Interviewer: A phenylalanine on a target loop stands out at this site, with several nanobody side chains gathered around it. The target is a DUF4304 domain-containing protein from Streptosporangiales.

Its sequence is: MATAQETFRQMLRDDFAPALRELGLVGSGPLYRLPHDRHWALLGFQKSAFSTRELVSFTVNLSVVPKERERSVRGLPFRPAASTFYGLSMWHSRIGRLLPGGHDHWWDVGTAPDPAVVDQVLDGVRDFALPAMRRQLDRH

The starting nanobody is: QLQLVESGGGLVQAGGSLRLSCTASGSIFQGGWFRQGPGKEREFVAYINLGTGNTYYADSVKGRFTISRDNAKNTLYLQMNSLKSEDTAVYYCAALSVSDDDVLVWGKGTRVTVSS

In silico complex, binder last:
Amino acid sequence: MATAQETFRQMLRDDFAPALRELGLVGSGPLYRLPHDRHWALLGFQKSAFSTRELVSFTVNLSVVPKERERSVRGLPFRPAASTFYGLSMWHSRIGRLLPGGHDHWWDVGTAPDPAVVDQVLDGVRDFALPAMRRQLDRH
Amino acid sequence: QLQLVESGGGLVQAGGSLRLSCTASGSIFQGGWFRQGPGKEREFVAYINLGTGNTYYADSVKGRFTISRDNAKNTLYLQMNSLKSEDTAVYYCAALSVSDDDVLVWGKGTRVTVSS
């Protein structure tokens, strides 16, 4: 029997990745970007610290980080990851703040794939997250 | 800054019931209960998504335990029915706050002992 972790990985591979790529994003697994010459425009899936073998709870993080900004901490190169806050970001948000209602929002998945969750996330990305991210890129 | 305080633990005979409470010092978006039995690792018991109301349970407690909430009081409950000796453990409340800190906050725990 598949764990919720395995189910979530399957949803990322089979449902989210192809659909996000059709929307113009580049990436795989939990991390995607909207190509831009001057900025990292990142979309990332973040699992809740409550996630277990029987439950994955997750949300989507968005950030815009200038490529020209100082990229290193302690001499290491900047490595974009949309699951964490970047002190150098020009803008960041969780998708829930961009959805109708404007509250933080997390989706829950058990041990079986959930098409309704996939649809809700993709609708939120298409209709709210990507437009917000593009507006940030246009302002900078 | 978020603090969680559990209560309601105690000694109960097998087949009995207890209700645990967990009061949070602030708003929370996700909450749950874990437990640690003697000589065992901490294990998941129950979860609630406070935004949607969705709940999930470990297989070992399904049908016997119910998680619920009172959002006005920032309180989570765990109703434990048909208790078994295997349910003997320290029960911990855990939560994520509305803050930007994504680390789980844990209570100090409340002991439940089920005698046969």
């Amino acid at each position: 029997m598949a764990t919720a972790q395995e189910t979530f990985r399957q949803m990322l591979r089979d449902d989210f990745a192809p659909a996000l790529r059709e929307l113009g994003l580049v990436g795989s697994g939990p991390l995607y970007r909207l190509p831009h010459d001057r900025h990292w425009a990142l979309l990332g899936f973040q699992k809740s610290a409550f996630s277990t073998r029987e439950l994955v709870s997750f949300t989507v993080n968005l950030s815009v980080v200038p490529k020209e900004r100082e990229r290193s901490v302690r001499g290491l190169p900047f490595r974009p990851a949309a699951s964490t806050f970047y002190g150098l970001s020009m803008w960041h948000s969780r998708i829930g703040r961009l959805l109708p209602g404007g509250h933080d929002h997390w989706w829950d998945v058990g041990t079986a794939p959930d098409p309704a969750v996939v649809d809700q996330v993709l609708d939120g990305v298409r209709d709210f997250a990507l437009p917000a991210m593009r507006r940030q890129l246009d302002r900078h | 800054q978020l603090q969680l305080v559990e209560s309601g633990g105690g000694l109960v005979q097998a087949g009995g019931s207890l209700r645990l409470s967990c009061t949070a010092s602030g708003s929370i978006f996700q909450g749950g209960w874990f437990r640690q039995g003697p000589g065992k690792e901490r294990e998941f018991v129950a979860y609630i998504n406070l935004g949607t109301g969705n709940t999930y349970y470990a297989d070992s407690v399904k049908g016997r335990f119910t998680i619920s909430r009172d959002n006005a009081k920032n309180t989570l409950y765990l109703q434990m029915n048909s208790l078994k000796s295997e349910d003997t453990a320290v029960y911990y409340c855990a939560a994520l706050s509305v803050s930007d800190d994504d680390v789980l906050v844990w209570g100090k725990g409340t002991r439940v002992t089920v005698s046969s």

How should we read the comparisons?

Designer: Every outcome is a prediction drawn from modelled complexes, and nothing is measured. That phenylalanine is target F50. Mutations are always in the binder, numbered sequentially rather than by an antibody scheme. Each round is compared with the parent sequence, the best design so far.

Interviewer: Does N49Y disrupt association with the target?

Designer: Yes, predicted association is severely disrupted. Binder N49 hydrogen-bonds to the backbone of target W106 and to target D108, which it also lies against. Tyrosine yields no reliable pose, perhaps because its ring cannot fit that compact polar arrangement.

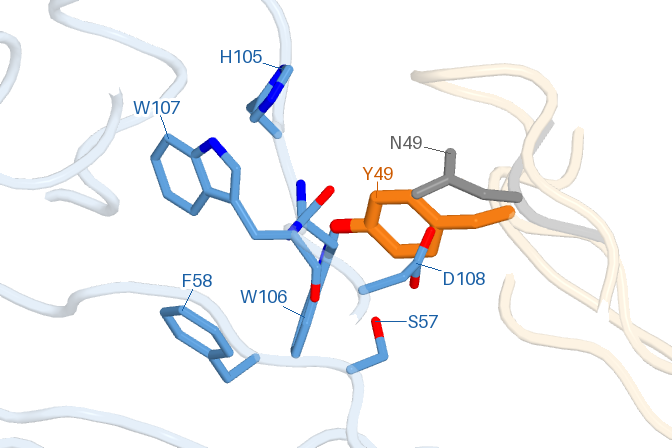
N49Y laid onto the parent's pose, with the old side chain gray, the new one orange, and target residues including W106 and D108 blue. Dashes in these pictures mark polar contacts in a single prediction; only those that persist from model to model count as bonds in the text.

Interviewer: Does N49R bind less well than the parent sequence?

Designer: Yes, far less well in the prediction. Arginine could in principle pair with target D108, but no convincing complex emerges. Asparagine's short reach may matter more than an opposite charge, and N49 stays.

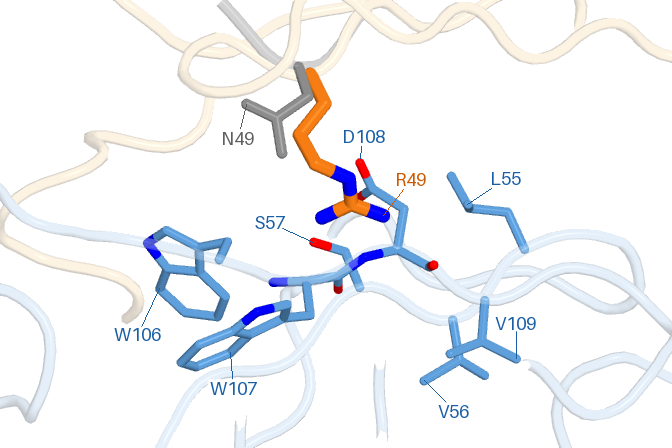
N49R laid onto the parent's pose, near target L55, W106 and D108.

Interviewer: Should D102S be considered a downgrade?

Designer: Yes, a large predicted downgrade. Binder D102 hydrogen-bonds to target Q46 and forms a salt bridge with target R94, both on strands. Short, neutral serine leaves the binder's placement uncertain, possibly because it gives up those links with nothing to compensate in this sequence.

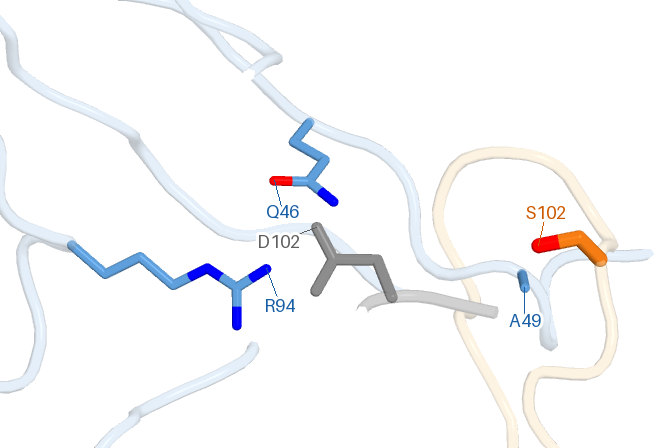
D102S overlaid on the parent's pose, with target Q46, A49 and R94.

Interviewer: What does Y47W do to affinity?

Designer: It sharply reduces predicted affinity. Binder Y47 rests against target F50, L55 and D108 while hydrogen-bonding to target S57 and D108. Tryptophan is larger and lacks the hydroxyl, which may explain why the variant has no dependable pose.

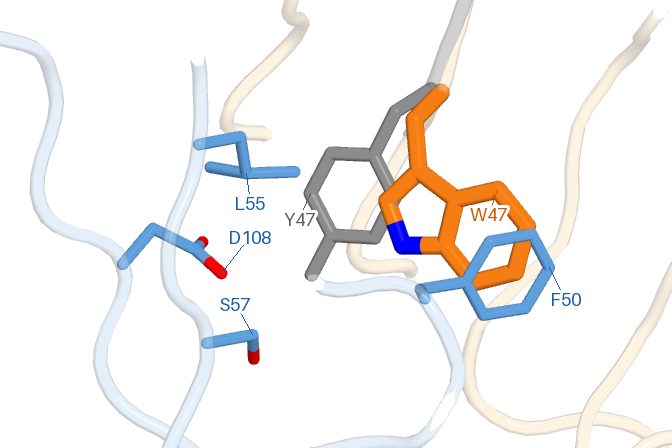
Y47W overlaid on the parent's pose, with target F50, L55, S57 and D108.

Interviewer: Is Q30N likely to make the binder stickier?

Designer: No, it is predicted to be much less sticky. Binder Q30 hydrogen-bonds to target S48 and S57 and touches target F50 and W106. Asparagine keeps the amide but is one carbon shorter, perhaps too short to span both serines, and the complex becomes uncertain.

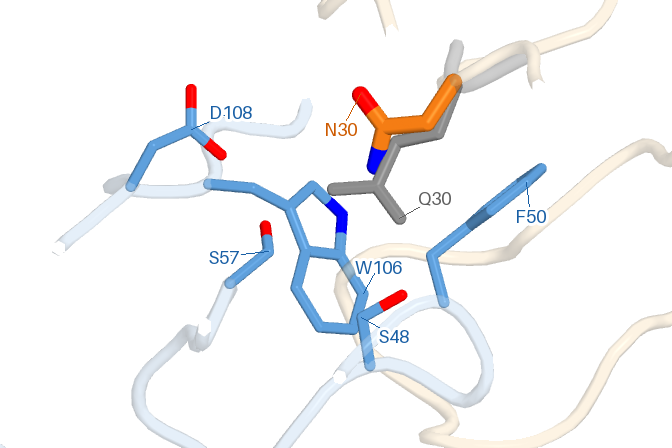
Q30N laid onto the parent's pose, near target S48, F50, S57 and W106.

Interviewer: Is L96V a gain or a loss for binding?

Designer: Seemingly a large gain, as computed, and it becomes the parent sequence. Both leucine and valine lean on target F50, so the contacts don't explain the difference. The smaller side chain may accommodate the ring more comfortably.

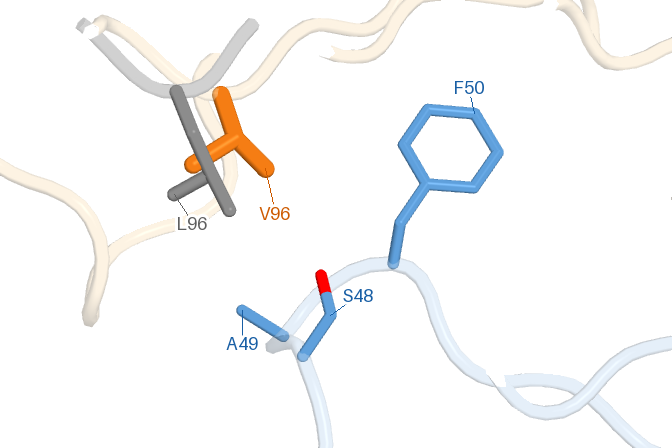
L96V beside target S48, A49 and F50.

Interviewer: Does G32V disrupt association?

Designer: Yes, modelled association is badly disrupted. Binder G32 only grazes target F50, and valine gives no trustworthy pose. Glycine plausibly leaves room, or permits a backbone shape, that valine cannot.

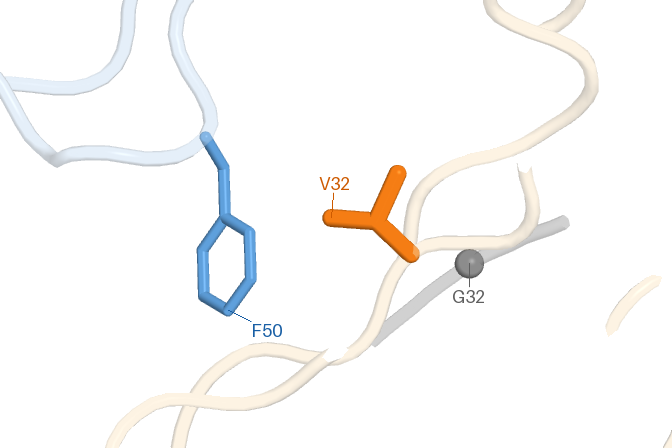
G32V beside target F50.

Interviewer: Does A94L bind less well than the parent sequence?

Designer: Yes, it is predicted to bind less well. Either residue contacts target F50. Elsewhere, the salt bridge to target R94 passes from binder D101, which holds it in this parent, to binder D102, which also gains a hydrogen bond to target Q46. The extra bulk may nudge the binder out of position.

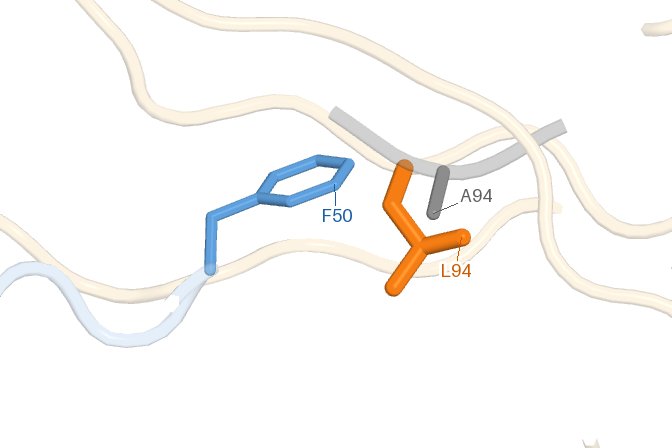
A94L next to target F50.

Interviewer: Is L104V a downgrade?

Designer: Yes, a predicted downgrade. Both side chains sit against target A49 and F50, so no lost partner accounts for it. Leucine's longer reach may cover that loop better.

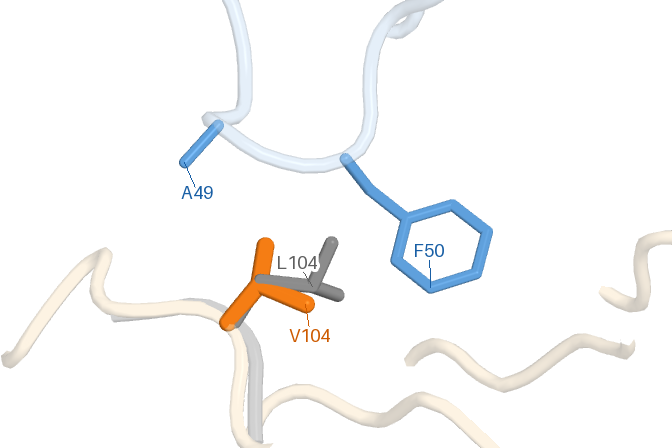
L104V with target A49 and F50.

Interviewer: What does F29I do to affinity?

Designer: It raises predicted affinity and joins L96V in the parent sequence. Binder residue 29 lies against target W106 before and after. Meanwhile, binder F44 gains contact with target F50, and binder D102 regains its links to target Q46 and R94. The more compact isoleucine may let the wider interface settle.

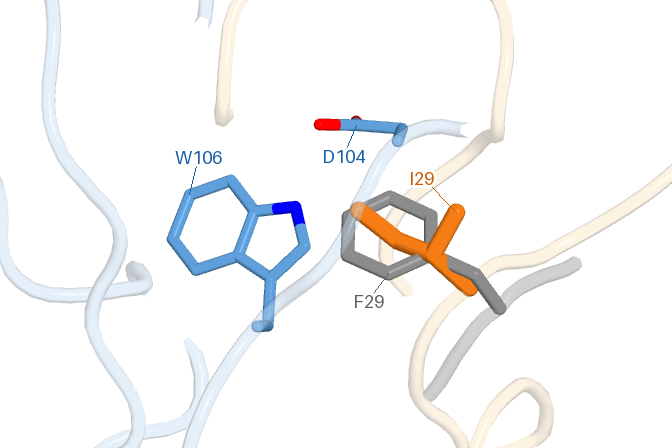
F29I with target D104 and W106.

Interviewer: Is D102K likely to make the binder stickier?

Designer: Yes, it is expected to be stickier, and it is carried forward. Position 102 loses its hydrogen bond to target Q46 and its salt bridge, instead placing a positive charge near the positive target R94. However, binder D101 picks up the hydrogen bond to Q46, binder Q30 gains packing against target S57, and binder V96 meets target A49. Those gains may outweigh the repulsion. The serine variant has a different parent, so the two substitutions aren't directly comparable.

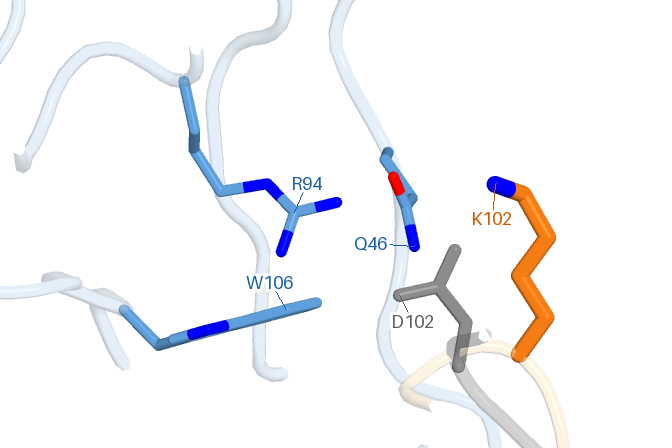
D102K with target Q46, R94 and W106.

Interviewer: Is the reversal I29F a gain or a loss here?

Designer: Seemingly a large loss in predicted binding. Phenylalanine still meets target W106, but target S57 loses its packing with binder Q30 and its hydrogen bond with binder Y47, while binder F44 leaves target L55. This again suggests that position 29 affects how the whole binder sits. I29 stays.

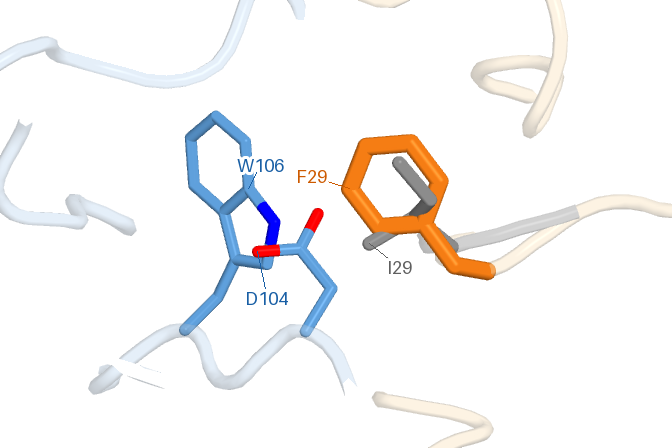
I29F with target D104 and W106.

Interviewer: Does V103K disrupt association?

Designer: No, predicted association is essentially unaffected. Either residue merely brushes target A49, so there is probably little to gain or lose. The parent sequence keeps valine.

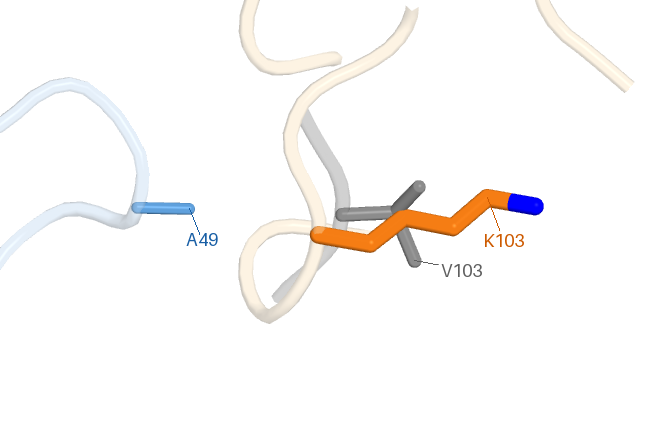
V103K near target A49.

Interviewer: Does S99Y bind less well?

Designer: No, about as well in the model. Neither serine nor tyrosine makes lasting contact with the target. Binder Q30 loses its packing against target S57 without evident cost, and the mutation isn't kept.

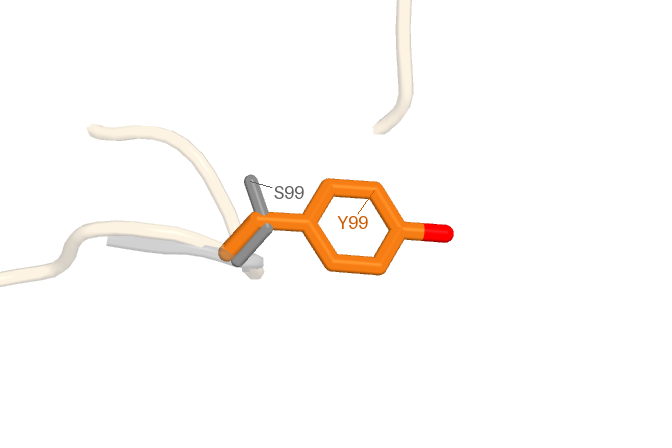
S99Y, with no target residue close enough to be drawn.

Interviewer: Should Q30G count as a downgrade?

Designer: Yes, a steep predicted downgrade. Glycine removes the side chain that hydrogen-bonds to target S48 and S57, and no credible pose remains. Together with Q30N, this suggests the position needs both the amide and its reach.

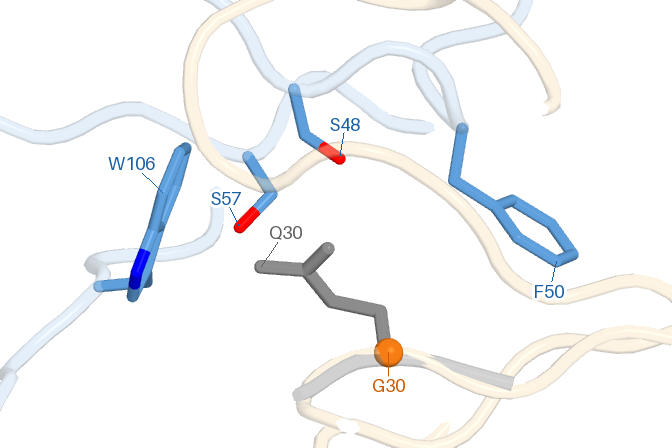
Q30G laid onto the parent's pose, near target S48, F50, S57 and W106.

Interviewer: What does L104Y do to affinity?

Designer: It greatly reduces predicted affinity. Binder L104 covers target A49 and F50, whereas the tyrosine variant cannot be placed with confidence. Since valine also does worse, leucine's intermediate size and shape seem to suit this loop.

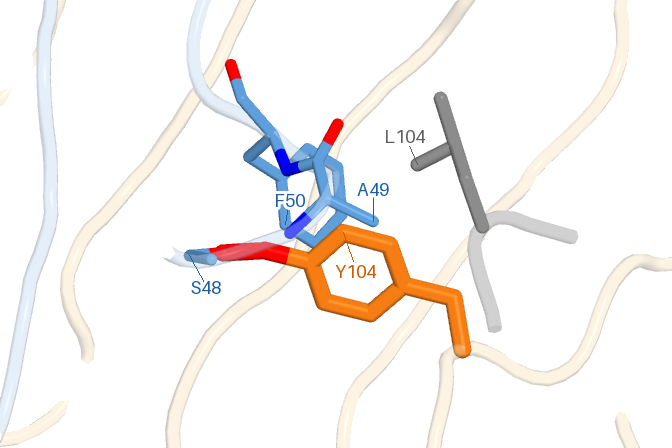
L104Y with target S48, A49 and F50.

Interviewer: Which design comes out best overall?

Designer: F29I/L96V/D102K, which is predicted to bind far better than the start and has a confidently modelled interface.

Its sequence is: QLQLVESGGGLVQAGGSLRLSCTASGSIIQGGWFRQGPGKEREFVAYINLGTGNTYYADSVKGRFTISRDNAKNTLYLQMNSLKSEDTAVYYCAAVSVSDDKVLVWGKGTRVTVSS

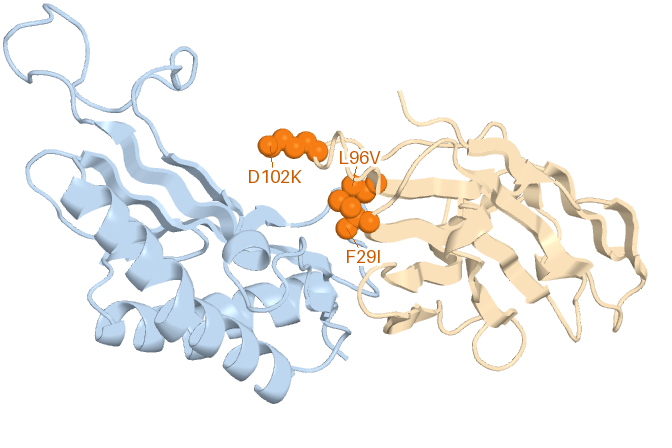
The whole final complex, with the target pale blue, the binder pale orange and the F29I/L96V/D102K side chains as orange spheres.

Interviewer: So what does this target want from a binder?

Designer: The predictions favor a closely fitted hydrophobic surround for target A49 and F50, supplied by binder F34, F44, Y47, V96 and L104. Size matters there: the binder does better with valine than leucine at 96, with leucine at 104, and without added bulk at G32 or A94. Against target W106, they prefer isoleucine to phenylalanine at binder 29.

They also favor precise hydrogen bonding: binder Q30 to target S48 and S57, binder Y47 to target S57 and D108, and binder N49 to target D108 and the W106 backbone. Shortening Q30 or enlarging Y47 or N49 is strongly disfavored.

Binder D101 serves target Q46 and R94 in the best design, where lysine beats aspartate at 102, so one charge pair is a poor guide by itself. Binder positions 99 and 103 appear tolerant of the changes tried. Above all, the predictions favor keeping the hydrogen-bonding trio intact and avoiding crowding around target F50.